Engineer: The target is a putative adenylate kinase from a Candidatus Bathyarchaeota archaeon: MHGVLKLRVIVITGTPGVGKTTISKALATKLRALYLSVGDLVKTENLILGVDVERQTLIADLKKLRERINSIIFSSSQDVIVDGHYASDVTSRNLVSYAFVLRRDPDDLKIKLKEKGFKELKILENVTSELLDVCLIDTVNNYGTELVNEIDVSFMTIDGVINEILTILKGKKTVKVENVDWLSKLEKNGRLGKLLNQIGKL
The starting binder is a nanobody, numbered sequentially: QVQLQESGGGLVQAGGSLRLSCAASAAVFRNFSVGWYRQAPGKERAAAAAAVIIPFAAAADSVKGRFTISRDNAKNTVYLQMNSLKPEDTAVYYCAAIYTRNSFSLYWGQGTQVTVSS

Predicted starting complex, target first:
């Protein structure tokens, strides 16, 4: 007997403020899965990323984080949900069953971040990152388009997002990458110029 | 330290071509996403200009098929190839870089003037 269940590793990523932590915890409860926060792991185990420019990036800290996540995955008796805006950099492609990149309309994201008390500079930086598809691009570069599911969560309920994810996990729906194009959408709606002008004043 | 330097701007006739370069420090190139934007005279800064995302080059409809982004990893340089130029492409073109780890930070270059004459 092989004795090994084929467990799933589900990456949930996205720009800070899109709601990935709320979705990841709710999904973990629904699936009886192990919830793993990349950000919490770094803090609780003091895994520091990077060095100054003169000393080069410290690859060993990123390597240690990846090794630690691999260890948690291999020792798990449950499906694992990995939550983090750079989760794709630290969760090896060959371990991942599904990756979800949550997207949120940049104006909606701005409102959500303001409600949470973020300072204006950080709000504009996060909004710019969403506008420029940064988390999507990083995830696709690491995993390829076939593994990645892009979900626009703008104006959706938590339950609605969870149901969309569950449908994809059951193989009843496939979601293409590049369904969301904020630059074109905001340009057509006449909202892009004002947003970029605010960003350019930084 | 983040350093971005644009070059390649100038005066060109309508229908012509121009290639802009954005030279970046090695630290920027490894850890940042780099793209191009423009600001026409008297206008707000517009992504309708060349909101270009490496490697999934998304572009506003006004420049699709005419502008292409590329990169040269050995030279730490990102290029904007502009073909079939029109007078409405006249603008200051900016290279922008965004840091993607732990926290997002946005940096702009100084800009390079592109003028397309009729």

Analyst: All structures and outcomes here are model predictions, untested by experiment.

Engineer: If you try F104→K in the binder, what do you anticipate?

Analyst: A large predicted decline. F104, in CDR3, packs against target E125, N126 and S129, while lysine yields no reliable pose. A charged tip may be costly in that snug spot.

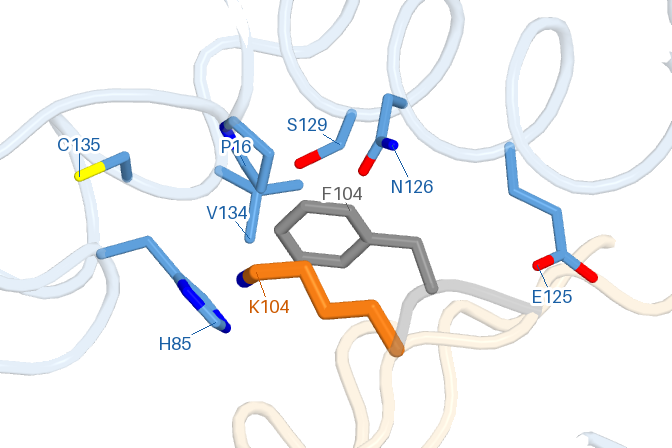
F104→K near target E125, N126 and S129, with the old side chain gray, the new orange and target residues blue. Only one of the repeated predictions is pictured each time, with dashes for its possible hydrogen bonds; the description keeps to bonds found in a majority of the models.

Engineer: What is the expected outcome of N31→H + R101→Y + L106→A?

Analyst: Probably diminished binding, with no dependable pose. N31 has no stable contact and L106 only grazes the target, but R101 forms a salt bridge with target D89. Tyrosine cannot, though the swaps aren't separated.

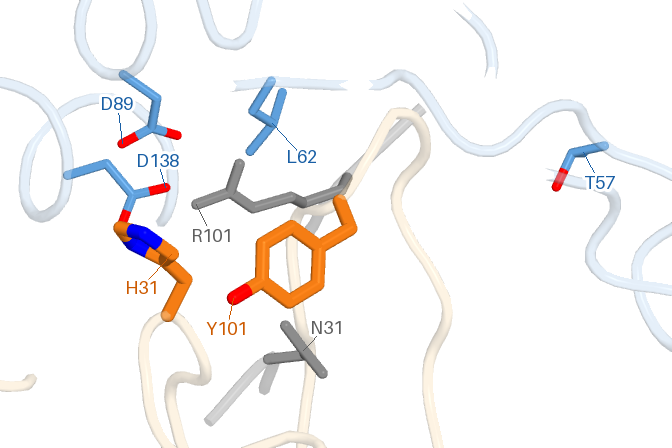
R101→Y and N31→H, with target T57, L62, D89 and D138.

Engineer: Should F104→Q bind worse than the working design?

Analyst: Yes, it is predicted to. The ring's packing again gives way to an uncertain pose. Glutamine is neutral, so charge alone seems not to be the problem; the site may prefer a nonpolar group.

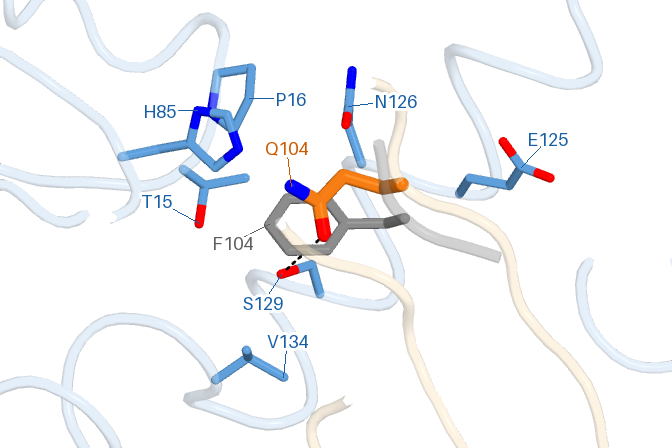
F104→Q beside target H85, E125, N126 and S129.

Engineer: Does A59→F + F104→Y + L106→Y represent an improvement?

Analyst: No, predicted binding is neither better nor worse. Y104 trades target E125 for contacts including P16 and H85, Y106 hydrogen-bonds to target S129, and F59 merely brushes the surface. Binder D61 pairs with target K188 but nears the like-charged D181, perhaps offsetting the gains.

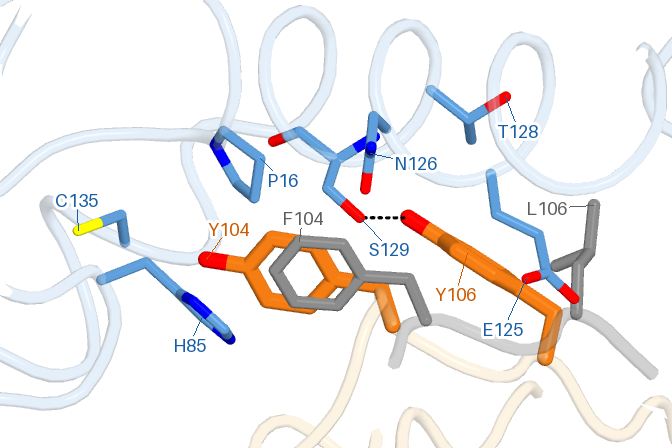
F104→Y and L106→Y, with target P16, H85, T128 and S129.

Engineer: How does N102→R + F104→Y + S105→G affect the favourability of binding?

Analyst: It drops sharply in the prediction, and no convincing pose remains. Originally, N102's backbone bonds to target H85, and S105 skims target E125. Y104 is tolerated in the previous design, so suspicion falls on bulky arginine, loop-loosening glycine or the combination.

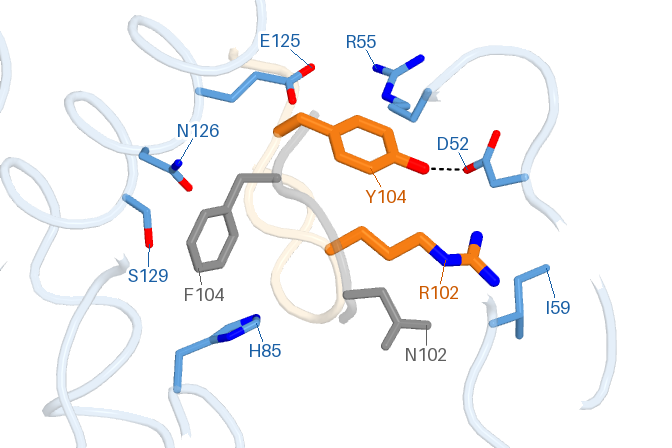
F104→Y and N102→R, with target R55, I59, H85 and E125.

Engineer: Is P55→M a downgrade?

Analyst: No, a predicted lateral move. Neither side chain holds a steady contact from this CDR2 position. The pose shifts, with binder S33 gaining a hydrogen bond to target D138 and binder F104 leaving target S129. The starting sequence remains the working design.

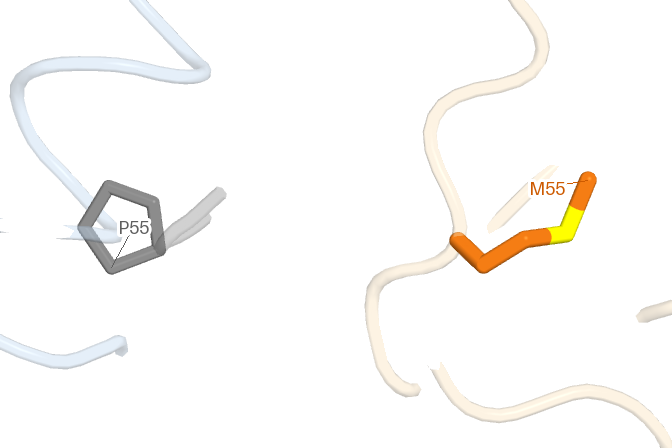
P55→M, with the old binder laid onto the new pose and no target residue close enough to draw.

Engineer: What would you anticipate from F104→I?

Analyst: A predicted improvement, so it becomes the working design. Isoleucine keeps target E125 and S129, gives up N126 and adds P16 and H85. Binder R101 also settles against target L62. A compact, branched hydrophobe seems to fit better than the ring.

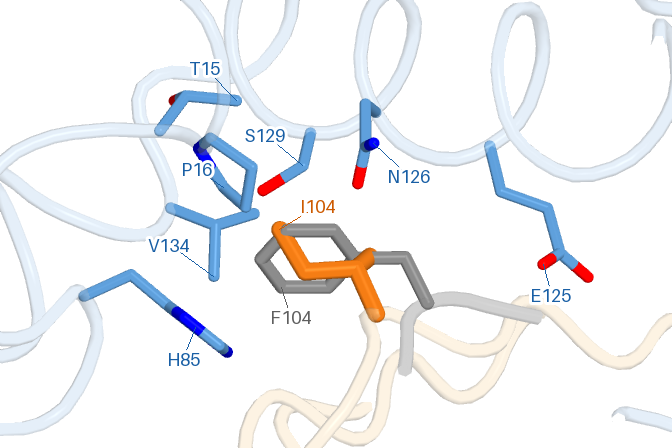
F104→I among target P16, H85, E125 and S129.

Engineer: What is expected of P55→I + R101→W + L106→R?

Analyst: Probably much weaker binding, without a trustworthy pose. P55 only grazes target I137, but tryptophan forfeits R101's salt bridge to target D89, and arginine puts charge where L106 packs on target E125 and T128. Either could be responsible.

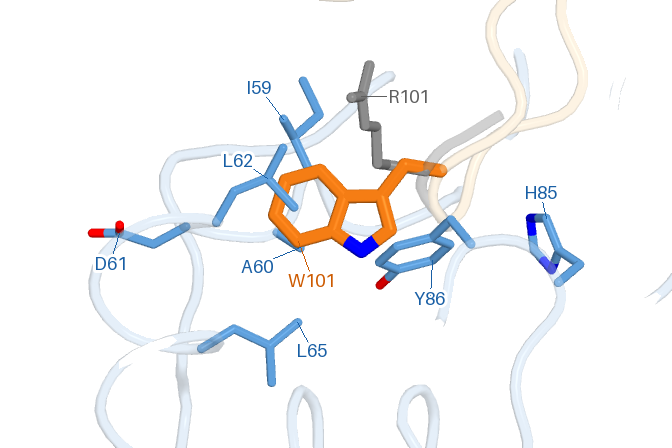
R101→W laid onto the earlier design's pose, near target L62, H85 and Y86.

Engineer: Should T100→V + I104→P + Y107→G bind worse than the working design?

Analyst: Yes, far worse by prediction, with no settled pose. In the working design, T100's backbone bonds to target H85, I104 packs nearby, and Y107 hydrogen-bonds to target R55. Proline and glycine could also reshape CDR3, so no single swap can be blamed.

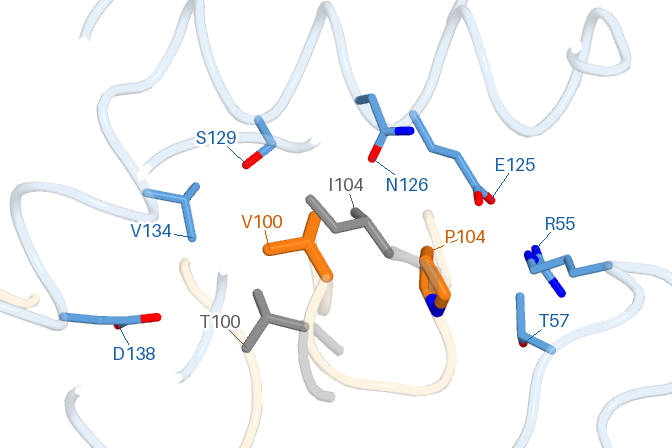
I104→P and T100→V, with target E125, S129, V134 and D138.

Engineer: Is F56→A + A58→H + N102→V an improvement?

Analyst: No, modelled binding is about level. Alanine loses F56's packing on target I137 and V140, while H58 adds hydrogen bonds to target D133 and the V180 backbone. V102 loses bonds to the backbone of target L58 and A60 but keeps the one to H85. Gains and losses may cancel.

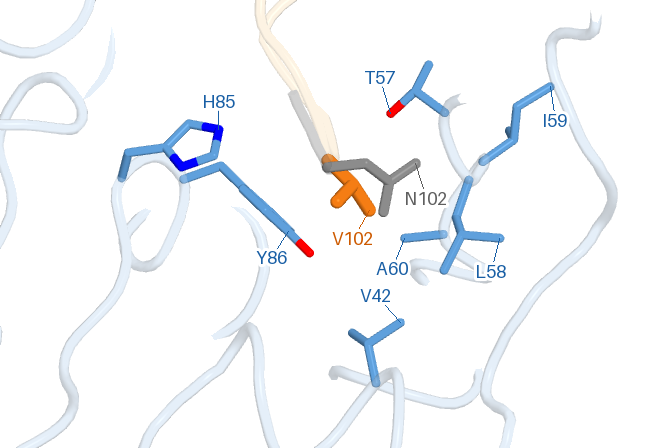
N102→V beside target L58, A60 and H85.

Engineer: How is the favourability of binding affected by R101→Y + S105→Q + L106→F?

Analyst: It is predicted to go down. Y101 still touches target L62 and D89 but has no salt bridge. Q105 loses serine's hydrogen bond to target R55, and F106 packs more widely but loses backbone bonds to target R55 and E125. Extra packing apparently cannot replace these polar links.

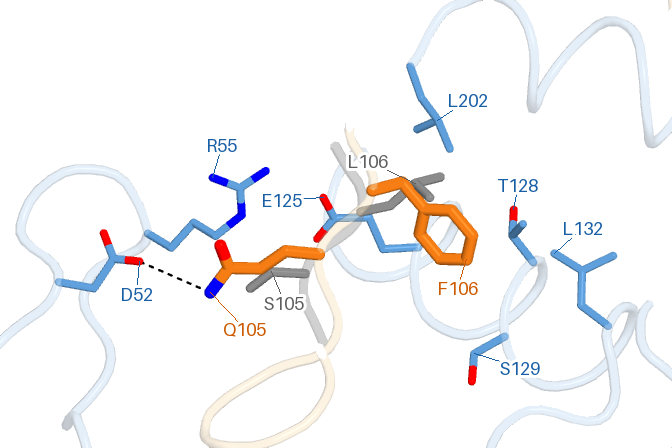
L106→F and S105→Q, with target R55, E125, T128 and L132.

Engineer: Should N102→G be considered a downgrade?

Analyst: No, essentially a sideways step in the model. Glycine sheds the contacts with target L58, I59 and A60, yet its backbone still bonds to target H85. The side chain seems dispensable, though the working design keeps it.

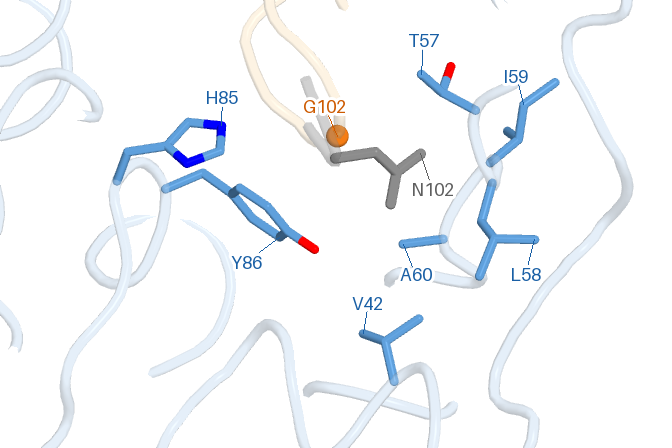
N102→G near target L58, I59, A60 and H85.

Engineer: What do you anticipate from A58→H alone?

Analyst: A predicted improvement, and it is carried forward. Alanine hardly reaches target D133, whereas histidine hydrogen-bonds to it and packs on D181, a plausible match for this acidic patch. Binder F56 also gains target V177 and E178. The earlier companion swaps may have masked this benefit.

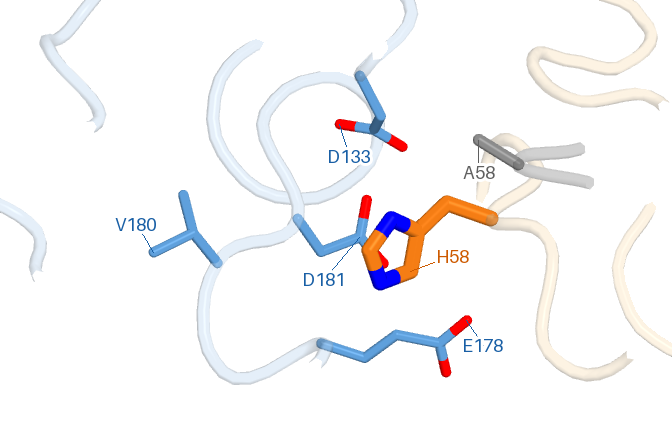
A58→H with target D133, E178, V180 and D181.

Engineer: What is the expected outcome of I54→P + T100→N + L106→V?

Analyst: Probably improved binding, so all three join the working design. P54 gives up packing on target I137. N100 keeps bonds to target H85 and D138 and adds packing on V134, while V106 retains target E125 and T128 and reaches L202. A closer CDR3 fit may explain it, but no swap is isolated.

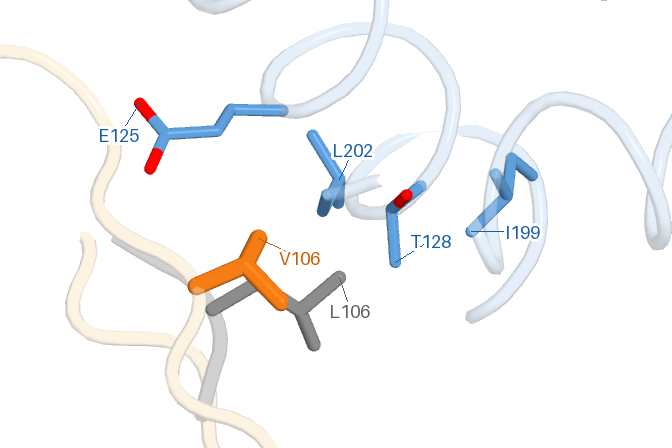
L106→V with target E125, T128, I199 and L202.

Engineer: Should N102→G bind worse on this background?

Analyst: No, about the same is predicted, and N102 stays. Contacts with target I59 and A60 disappear while the backbone bond to H85 survives, again suggesting that the main chain does the work.

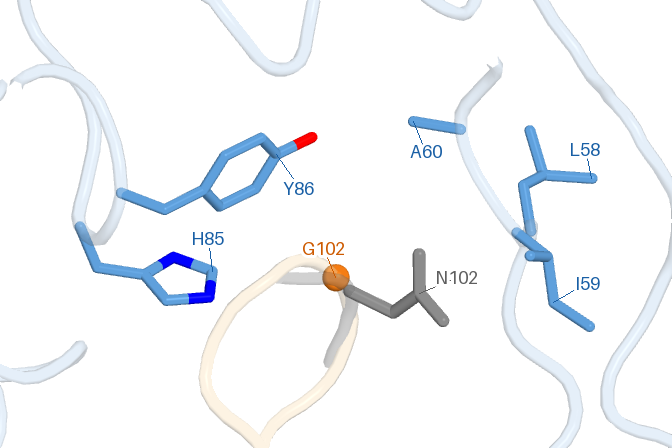
N102→G beside target I59, A60 and H85.

Engineer: Does S103→T represent an improvement?

Analyst: No, the prediction is essentially unchanged, and it isn't kept. Threonine preserves serine's hydrogen bond to target K122 but loses the packing on T57. Its extra methyl appears to offer little.

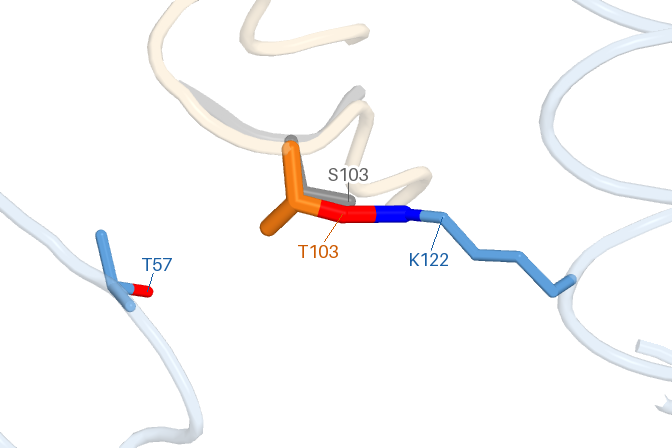
S103→T with target T57 and K122.

Engineer: How does S33→T + S103→E + S105→T affect the favourability of binding?

Analyst: It goes up in the prediction, and these swaps are kept. E103 turns the hydrogen bond with target K122 into a salt bridge while still touching T57. T33 packs on target V134 as serine does, and T105 stays against target R55 without the hydrogen bond. The charge pair is the likeliest cause, though it isn't tried alone.

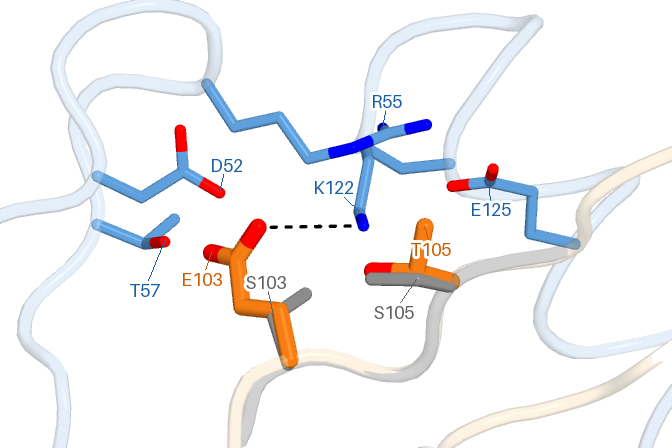
S103→E and S105→T, with target R55, T57 and K122.

Engineer: Which design comes out best overall?

Analyst: That one, predicted to bind far better than the start, with a confidently modelled interface: QVQLQESGGGLVQAGGSLRLSCAASAAVFRNFTVGWYRQAPGKERAAAAAAVIPPFAHAADSVKGRFTISRDNAKNTVYLQMNSLKPEDTAVYYCAAIYNRNEITVYWGQGTQVTVSS

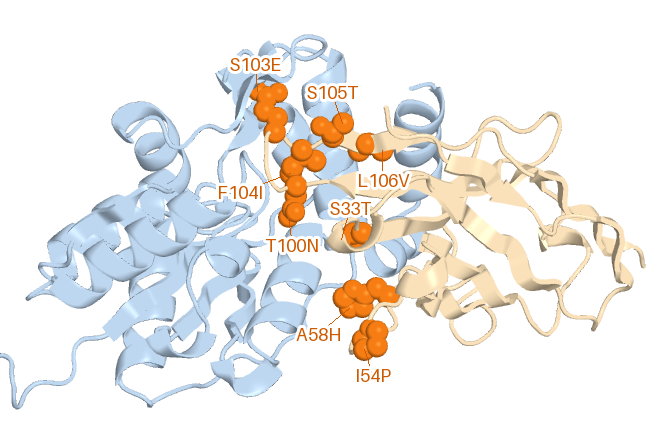
The final complex, target pale blue and binder pale orange, with side chains changed from the start as orange spheres.

Engineer: What does this target want from a binder?

Analyst: The predictions favor a compact hydrophobe at binder position 104, against target P16, H85 and S129, and histidine at 58, facing target D133 and D181. These have the clearest support, from single swaps. Combined swaps suggest arginine at 101 for target D89, glutamate at 103 for target K122, a small polar residue at 100 for target D138, and a modest aliphatic one at 106.

Binder I53 and F56 supply nonpolar packing around target I137, and framework Y37 and W108 cover target L132 and I199. Position 102 seems to need mainly its backbone bond to target H85.

The predictions argue against lysine or glutamine at 104. Less certainly, they disfavor aromatic replacements for R101 and combinations that put arginine at 102 or 106, or proline at 104.